The target is a thioredoxin family protein from Bacillus.

Target sequence: MVVEEWQEIRTGDIMKHKELALFLFTPICGTCKLAEKMLTVIQELLPDFPIKKVNLNYTPELASEWEIQSVPCLLLFKHGVLIKKIFAFQSVDYLYKEIKYLCSTEE

Starting binder sequence: SGDELKKLIKKLIKLLDDLLEDTGDDEFKEDFKRVKEKKRAVEKGPDVDVEDLKKIMKFILKLLSKIFENEFFDDDDDDG

Modelled complex:
Amino acid sequence: MVVEEWQEIRTGDIMKHKELALFLFTPICGTCKLAEKMLTVIQELLPDFPIKKVNLNYTPELASEWEIQSVPCLLLFKHGVLIKKIFAFQSVDYLYKEIKYLCSTEE
Amino acid sequence: SGDELKKLIKKLIKLLDDLLEDTGDDEFKEDFKRVKEKKRAVEKGPDVDVEDLKKIMKFILKLLSKIFENEFFDDDDDDG
Repeated sequence: MVVEEWQEIRTGDIMKHKELALFLFTPICGTCKLAEKMLTVIQELLPDFPIKKVNLNYTPELASEWEIQSVPCLLLFKHGVLIKKIFAFQSVDYLYKEIKYLCSTEE
Repeated sequence: SGDELKKLIKKLIKLLDDLLEDTGDDEFKEDFKRVKEKKRAVEKGPDVDVEDLKKIMKFILKLLSKIFENEFFDDDDDDG
């Protein structure tokens, strides 16, 4: 029910998944709690799709590497390649459709 | 499958309950009460109709979307 937190991110961990969503947050971000609840709904709808959360305060180099301008942020990876950055979560329907599209795309 | 939909509906109702408690939104409490009544009515039948479960699911997802939209906009709305 709760989105799993990764305390450490390694390239190998991202590469292990065909598709992966990383949710970037900070503890003082008020809207991040709401965004996480949206992702919990998504996880229940797609129990086999890996969604992980990362505290950006502990991995500040990721903000530069992936050009993360704000939190909350959802990163969609396919085969270890960053495909999309989502800053406006909009709705559960929007996030569900984006993830389904990611999963349906051939490389 | 009807059993998978039942499990999902139960989980979404818990998430909806937690969301309403955390936000303190009274606006959606009557809608949430209706969701629980619809779930109980479907579960009392001798056969669970998958189409009735799908209707409940759609209602729950619409309600969740409205709550999320309300919480995001209310924090940034200066025209109130």

Every structure and binding outcome here comes from computation, and none has been measured.

## Candidate 1

Q: With isoleucine in place of the binder's Lys38, how well does it bind?

A: Probably less well than the starting design, our first reference. Lys38, in helix 2, has no stable contact with the target, yet the candidate cannot be placed reliably. The contacts do not explain this, and lysine stays.

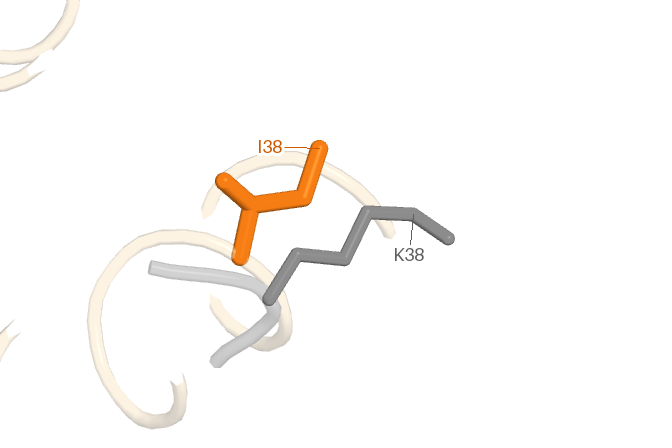
Isoleucine in place of binder Lys38, with no target residue near enough to draw; close-ups show old side chains gray, new ones orange and target residues blue. In every panel, a dashed line is a polar contact in that particular model; the discussion ignores those that don't recur across predictions.

## Candidate 2

Q: What is the predicted effect on binding of leucine in place of both Asp22 and Phe68 in the binder?

A: Negative. Asp22, in helix 1, forms a salt bridge with the target's Lys37, while Phe68, in helix 3, lies against target Leu34, Lys37, Met38, Val41 and Val92. The candidate has no dependable pose. Losing either the charge or the broad ring could matter, and both replacements are dropped.

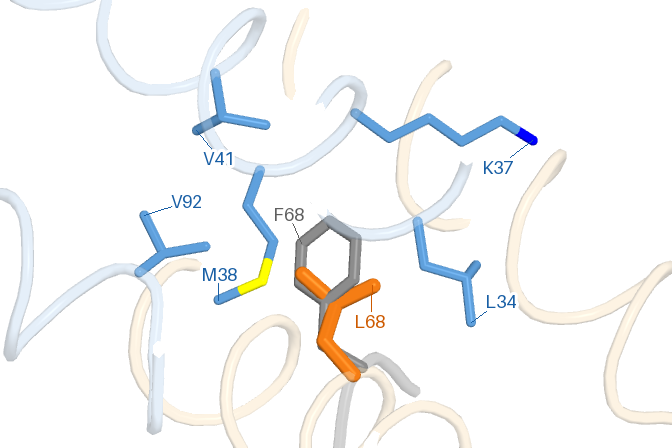
Leucine in place of binder Phe68, with target Leu34, Lys37, Met38, Val41 and Val92.

## Candidate 3

Q: Does isoleucine in place of the binder's Glu69 hurt binding?

A: No, it is predicted to help. The helix 3 glutamate has no lasting contact, whereas isoleucine nestles against the target's Leu34 and Met38, which plausibly prefer a nonpolar neighbour. The pose also shifts. Binder Leu12 reaches target Leu45, binder Met57 reaches target Tyr96, and binder Lys58 nears target Lys97, while binder Leu8 and Lys11 leave target Glu44. This becomes the reference.

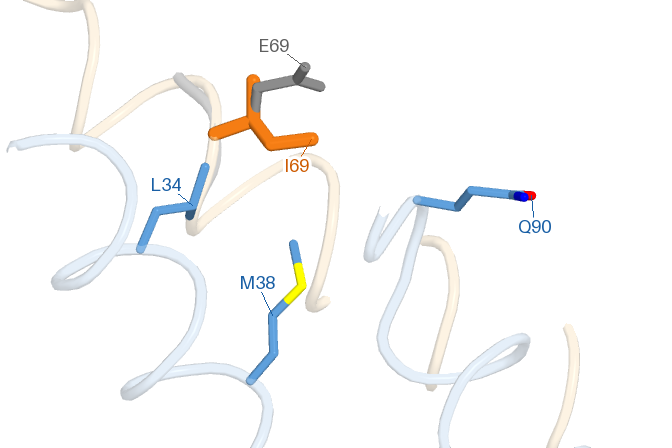
Isoleucine in place of binder Glu69, with target Leu34, Met38 and Gln90 and the old binder overlaid on the new pose.

## Candidate 4

Q: Is binding gained or reduced with threonine in place of the binder's Lys58?

A: Gained, in the model. This helix 3 lysine touches the target's Asp93 but also sits near the target's positive Lys97. Short, neutral threonine only grazes Asp93, so relief of repulsion is a likely benefit. Binder Lys11 also recovers its salt bridge with target Glu44. Thr58 is kept.

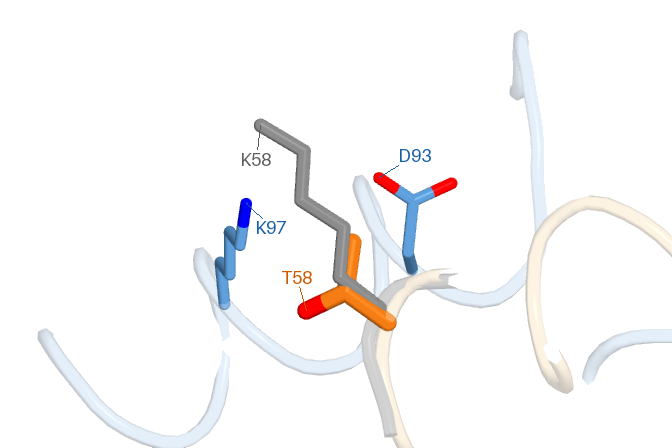
Threonine in place of binder Lys58, with target Asp93 and Lys97.

## Candidate 5

Q: Could you tell me whether methionine in place of the binder's Leu12 improves affinity?

A: No, predicted affinity is about steady. Leu12, in helix 1, rests on the target's Leu45, and methionine reaches Val41 as well. Binder Met57 meanwhile trades target Tyr96 for Leu45. Either hydrophobic side chain seems to serve, and the reference keeps leucine.

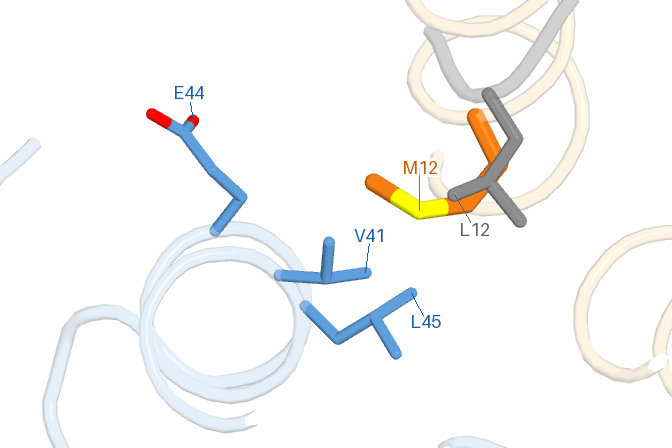
Methionine in place of binder Leu12, with target Val41, Glu44 and Leu45.

## Candidate 6

Q: Does the binder lose affinity with lysine in place of Leu8 and isoleucine in place of Leu15?

A: No, it is expected to gain affinity. Both sit in helix 1. Lys8 keeps leucine's contact with the target's Leu45 and adds a hydrogen bond to Tyr96, despite approaching the positive Lys100. Ile15 leans on target Glu44, where leucine only brushed Val41. Binder Lys11 loses its salt bridge, and binder Leu61 leaves target Leu45. Neither replacement can be credited alone, and both enter the reference.

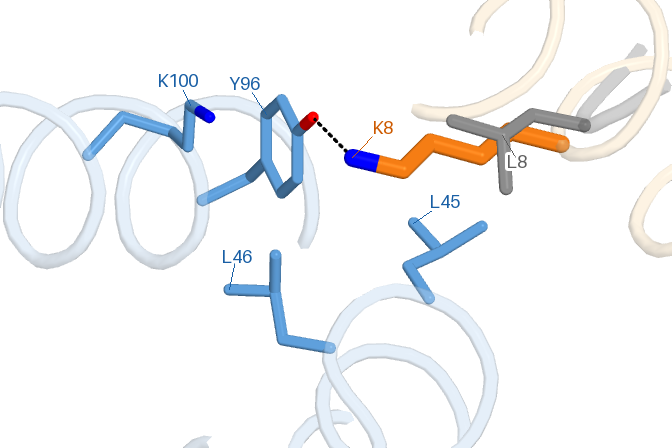
Lysine in place of binder Leu8, with target Leu45, Leu46, Tyr96 and Lys100.

## Candidate 7

Q: With isoleucine in place of Lys8 and leucine in place of Ile69, how well does the binder bind?

A: Probably less well than the reference. Ile8 still meets the target's Leu45 but cannot hydrogen-bond to Tyr96. Leu69, branched differently from isoleucine, loses target Met38 and scarcely reaches Leu34. Either loss could be responsible, and neither replacement is kept.

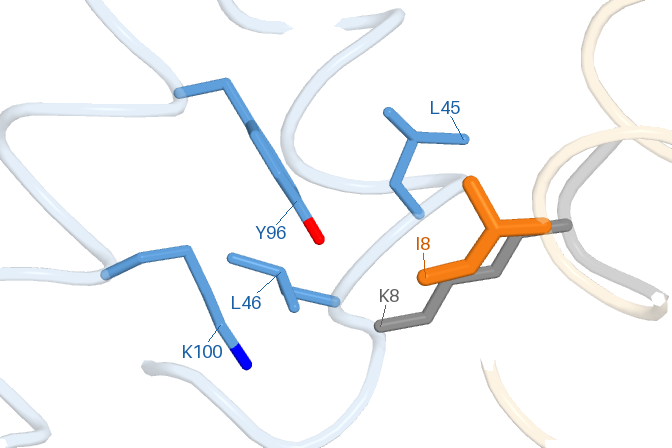
Isoleucine in place of binder Lys8, with target Leu45, Leu46, Tyr96 and Lys100.

## Candidate 8

Q: How does asparagine in place of the binder's Leu12 affect predicted binding?

A: Negatively, and strongly so. No credible pose emerges. A polar amide is presumably a poor partner for the target's Leu45, which leucine and methionine both cover. Leu12 stays.

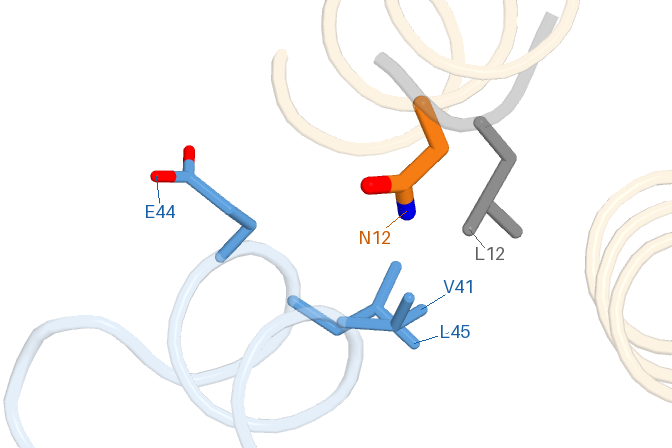
Asparagine in place of binder Leu12, with target Val41, Glu44 and Leu45.

## Candidate 9

Q: Does proline in place of the binder's Leu61 hurt binding?

A: Yes, the model says it hurts badly. Leu61 reaches from helix 3 to the target's Val92, Asp93 and Tyr96. Proline is shorter and lacks the backbone hydrogen that a helix needs, which may be why the binder finds no secure placement. The reference stands.

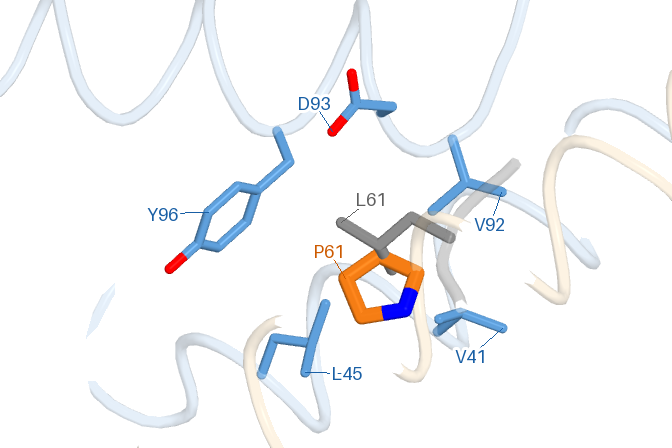
Proline in place of binder Leu61, with target Val41, Leu45, Val92, Asp93 and Tyr96.

## Candidate 10

Q: Is binding gained or reduced with glutamine in place of the binder's Glu71?

A: Neither; predicted binding is about unchanged. The helix 3 glutamate forms a salt bridge with the target's Lys37, which neutral glutamine hardly contacts. That charge pair apparently contributes little, though the reference retains it.

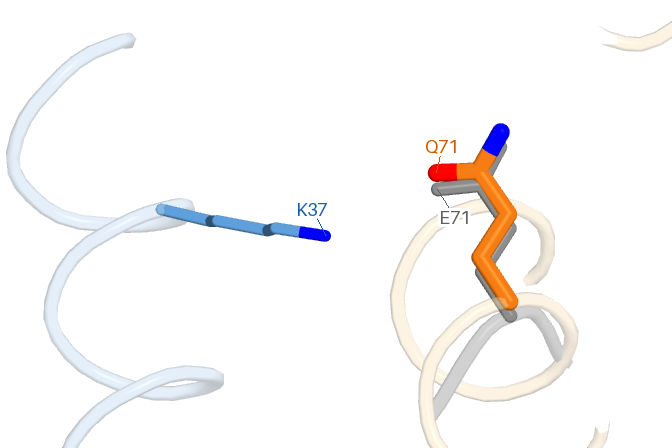
Glutamine in place of binder Glu71, with target Lys37.

## Candidate 11

Q: Would you tell me whether histidine in place of Leu61, with tryptophan in place of Phe68, improves the binder's affinity?

A: No, computed affinity drops sharply. Leu61 meets the target's Val92, Asp93 and Tyr96, and Phe68 covers its Lys37, Met38, Val41 and Val92. With a polar ring at one site and a larger ring at the other, the pose is unresolved. Either may fit poorly, and both are discarded.

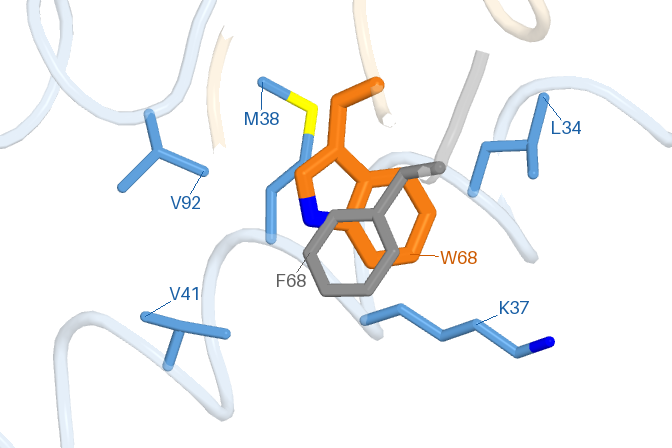
Tryptophan in place of binder Phe68, with target Leu34, Lys37, Met38, Val41 and Val92.

## Candidate 12

Q: Does the binder lose affinity with tyrosine in place of Leu61?

A: Yes, the predicted loss is large, and no trustworthy pose remains. The space beside the target's Val92, Asp93 and Tyr96 may not admit a bulky, rigid ring with a polar tip. Tyrosine is not kept.

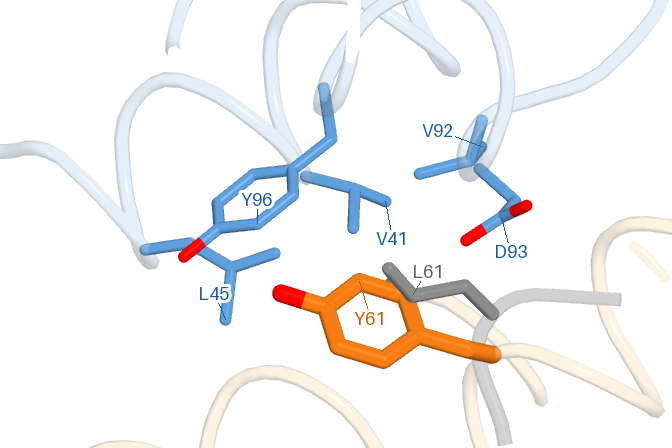
Tyrosine in place of binder Leu61, with target Val41, Leu45, Val92, Asp93 and Tyr96.

## Candidate 13

Q: With glutamate in place of Lys62 and histidine in place of Ser65, how well does the binder bind?

A: Probably far less well. In helix 3, Lys62 touches the target's Asp93, while Ser65 sits against target Ser91 and hydrogen-bonds to the backbone of Val92. The candidate cannot be positioned with confidence. Glutamate may repel Asp93 and histidine may crowd the backbone, but their effects cannot be separated. Both are dropped.

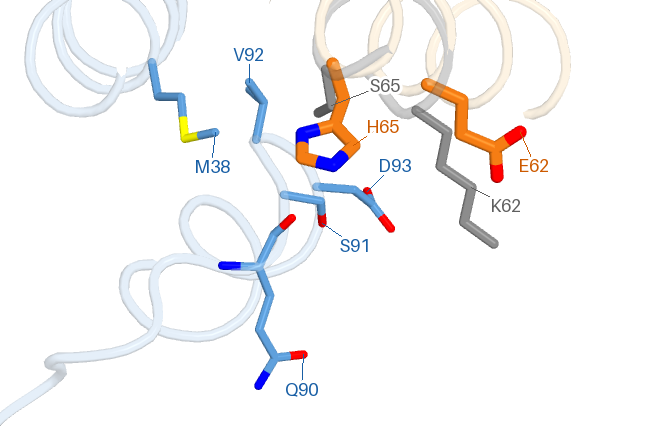
Histidine in place of binder Ser65 and glutamate in place of binder Lys62, with target Met38, Gln90, Ser91, Val92 and Asp93.

## Candidate 14

Q: What is the predicted effect on binding of methionine in place of the binder's Leu61?

A: Positive. Methionine meets the same target residues: Val92, Asp93 and Tyr96. Elsewhere, binder Ile15 gains target Val41 and binder Phe68 loses target Val92. The contacts leave the cause open, but a flexible nonpolar chain may settle here as proline and tyrosine cannot. This becomes the reference.

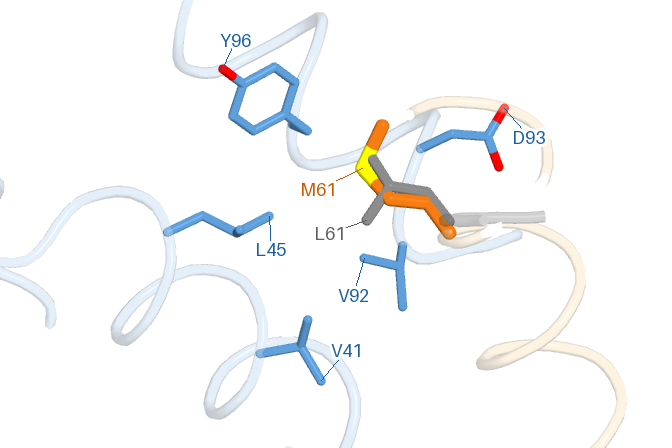
Methionine in place of binder Leu61, with target Val41, Leu45, Val92, Asp93 and Tyr96.

## Candidate 15

Q: Does alanine in place of the binder's Ile9 hurt binding?

A: Yes, it is predicted to. Neither side chain at this helix 1 position holds a contact with the target. However, binder Lys8 loses its hydrogen bond to target Tyr96, and binder Met57 leaves target Leu45. Isoleucine perhaps supports these residues from within the binder, and it stays.

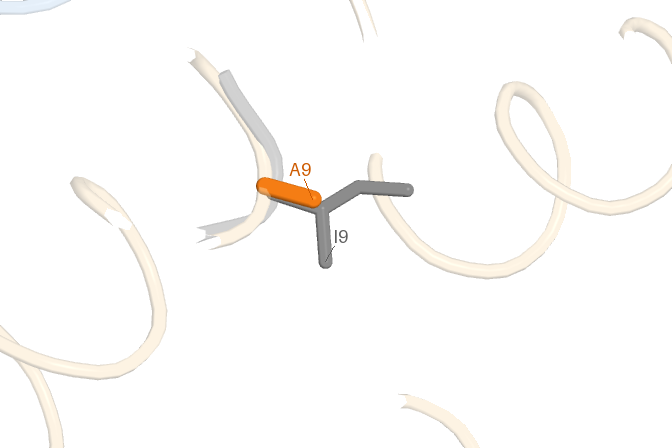
Alanine in place of binder Ile9, with no target residue near enough to draw.

## Candidate 16

Q: Is binding gained or reduced with leucine in place of the binder's Phe68, this time alone?

A: Neither; modelled binding is much the same. Leucine keeps the target's Lys37 but gives up Met38 and Val41. Binder Lys62 gains a salt bridge with target Asp93, perhaps compensating, while binder Glu71 loses its bridge to Lys37. The ring seems dispensable here, though the changed background means we cannot blame candidate 2's result on losing binder Asp22. Phe68 stays.

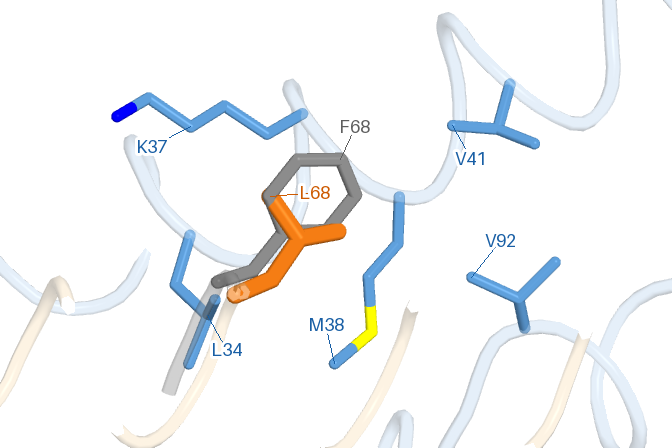
Leucine in place of binder Phe68, with target Leu34, Lys37, Met38, Val41 and Val92.

## Candidate 17

Q: Could you tell me whether proline in place of the binder's Ile15 improves affinity?

A: No, expected affinity falls steeply. Isoleucine lies against the target's Val41 and Glu44, whereas proline only skims Glu44. Binder Lys11 also loses a hydrogen bond to the backbone of Glu44, consistent with a distorted helix 1. Ile15 stays.

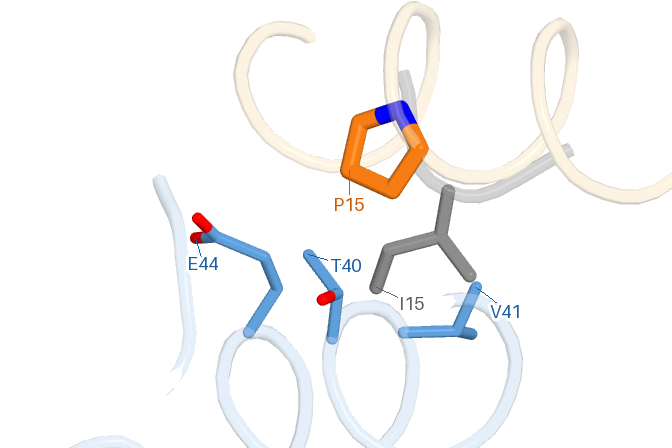
Proline in place of binder Ile15, with target Thr40, Val41 and Glu44 and the old binder overlaid on the new pose.

## Candidate 18

Q: Does the binder lose affinity with serine in place of Leu12?

A: Yes, a great deal, the model suggests, and it offers no reliable pose. Like asparagine, serine probably provides too little nonpolar surface for the target's Leu45. The reference is unchanged.

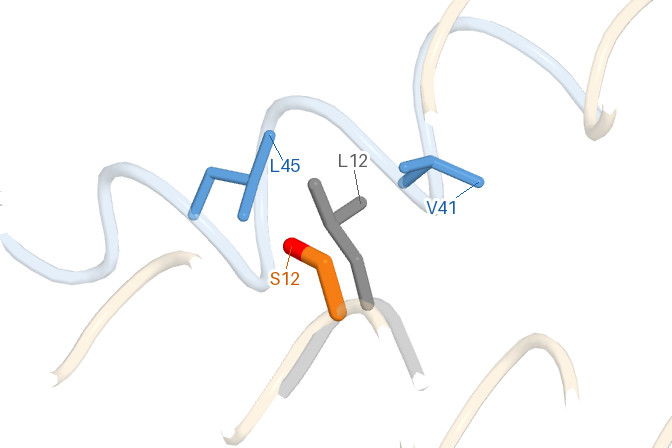
Serine in place of binder Leu12, with target Val41 and Leu45 and the candidate overlaid on the earlier pose.

## What the predictions favor

Candidate 14 is the best design, carrying Lys8, Ile15, Thr58, Met61 and Ile69. It is predicted to bind far better than the start, with a confidently modelled interface.

Final binder sequence: SGDELKKKIKKLIKILDDLLEDTGDDEFKEDFKRVKEKKRAVEKGPDVDVEDLKKIMTFIMKLLSKIFINEFFDDDDDDG

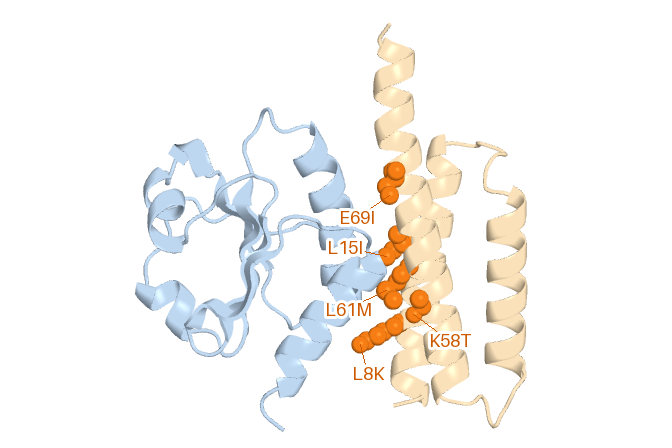
The final complex, with the target pale blue, the binder pale orange and side chains that differ from the start as orange spheres.

The predictions favor nonpolar coverage from binder helices 1 and 3. That means leucine or methionine at binder position 12 against target Leu45, methionine at 61 against target Val92, Asp93 and Tyr96, and isoleucine at 69 against target Leu34 and Met38. Binder Ile15, Met57, Leu64, Phe68 and Phe72 extend the contact, with leucine tolerated at 68.

Among polar residues, the favored design has neutral Thr58 and hydrogen bonds from binder Lys8 and Ser65, although those two are changed only in pairs. The salt bridge from binder Glu71 appears optional.

The predictions disfavor small polar side chains at binder position 12, proline at 15 or 61, tyrosine at 61, and a positive charge at 58 beside target Lys97. They also advise care with binder Ile9 and Lys38, where replacements cost predicted binding even without steady target contact.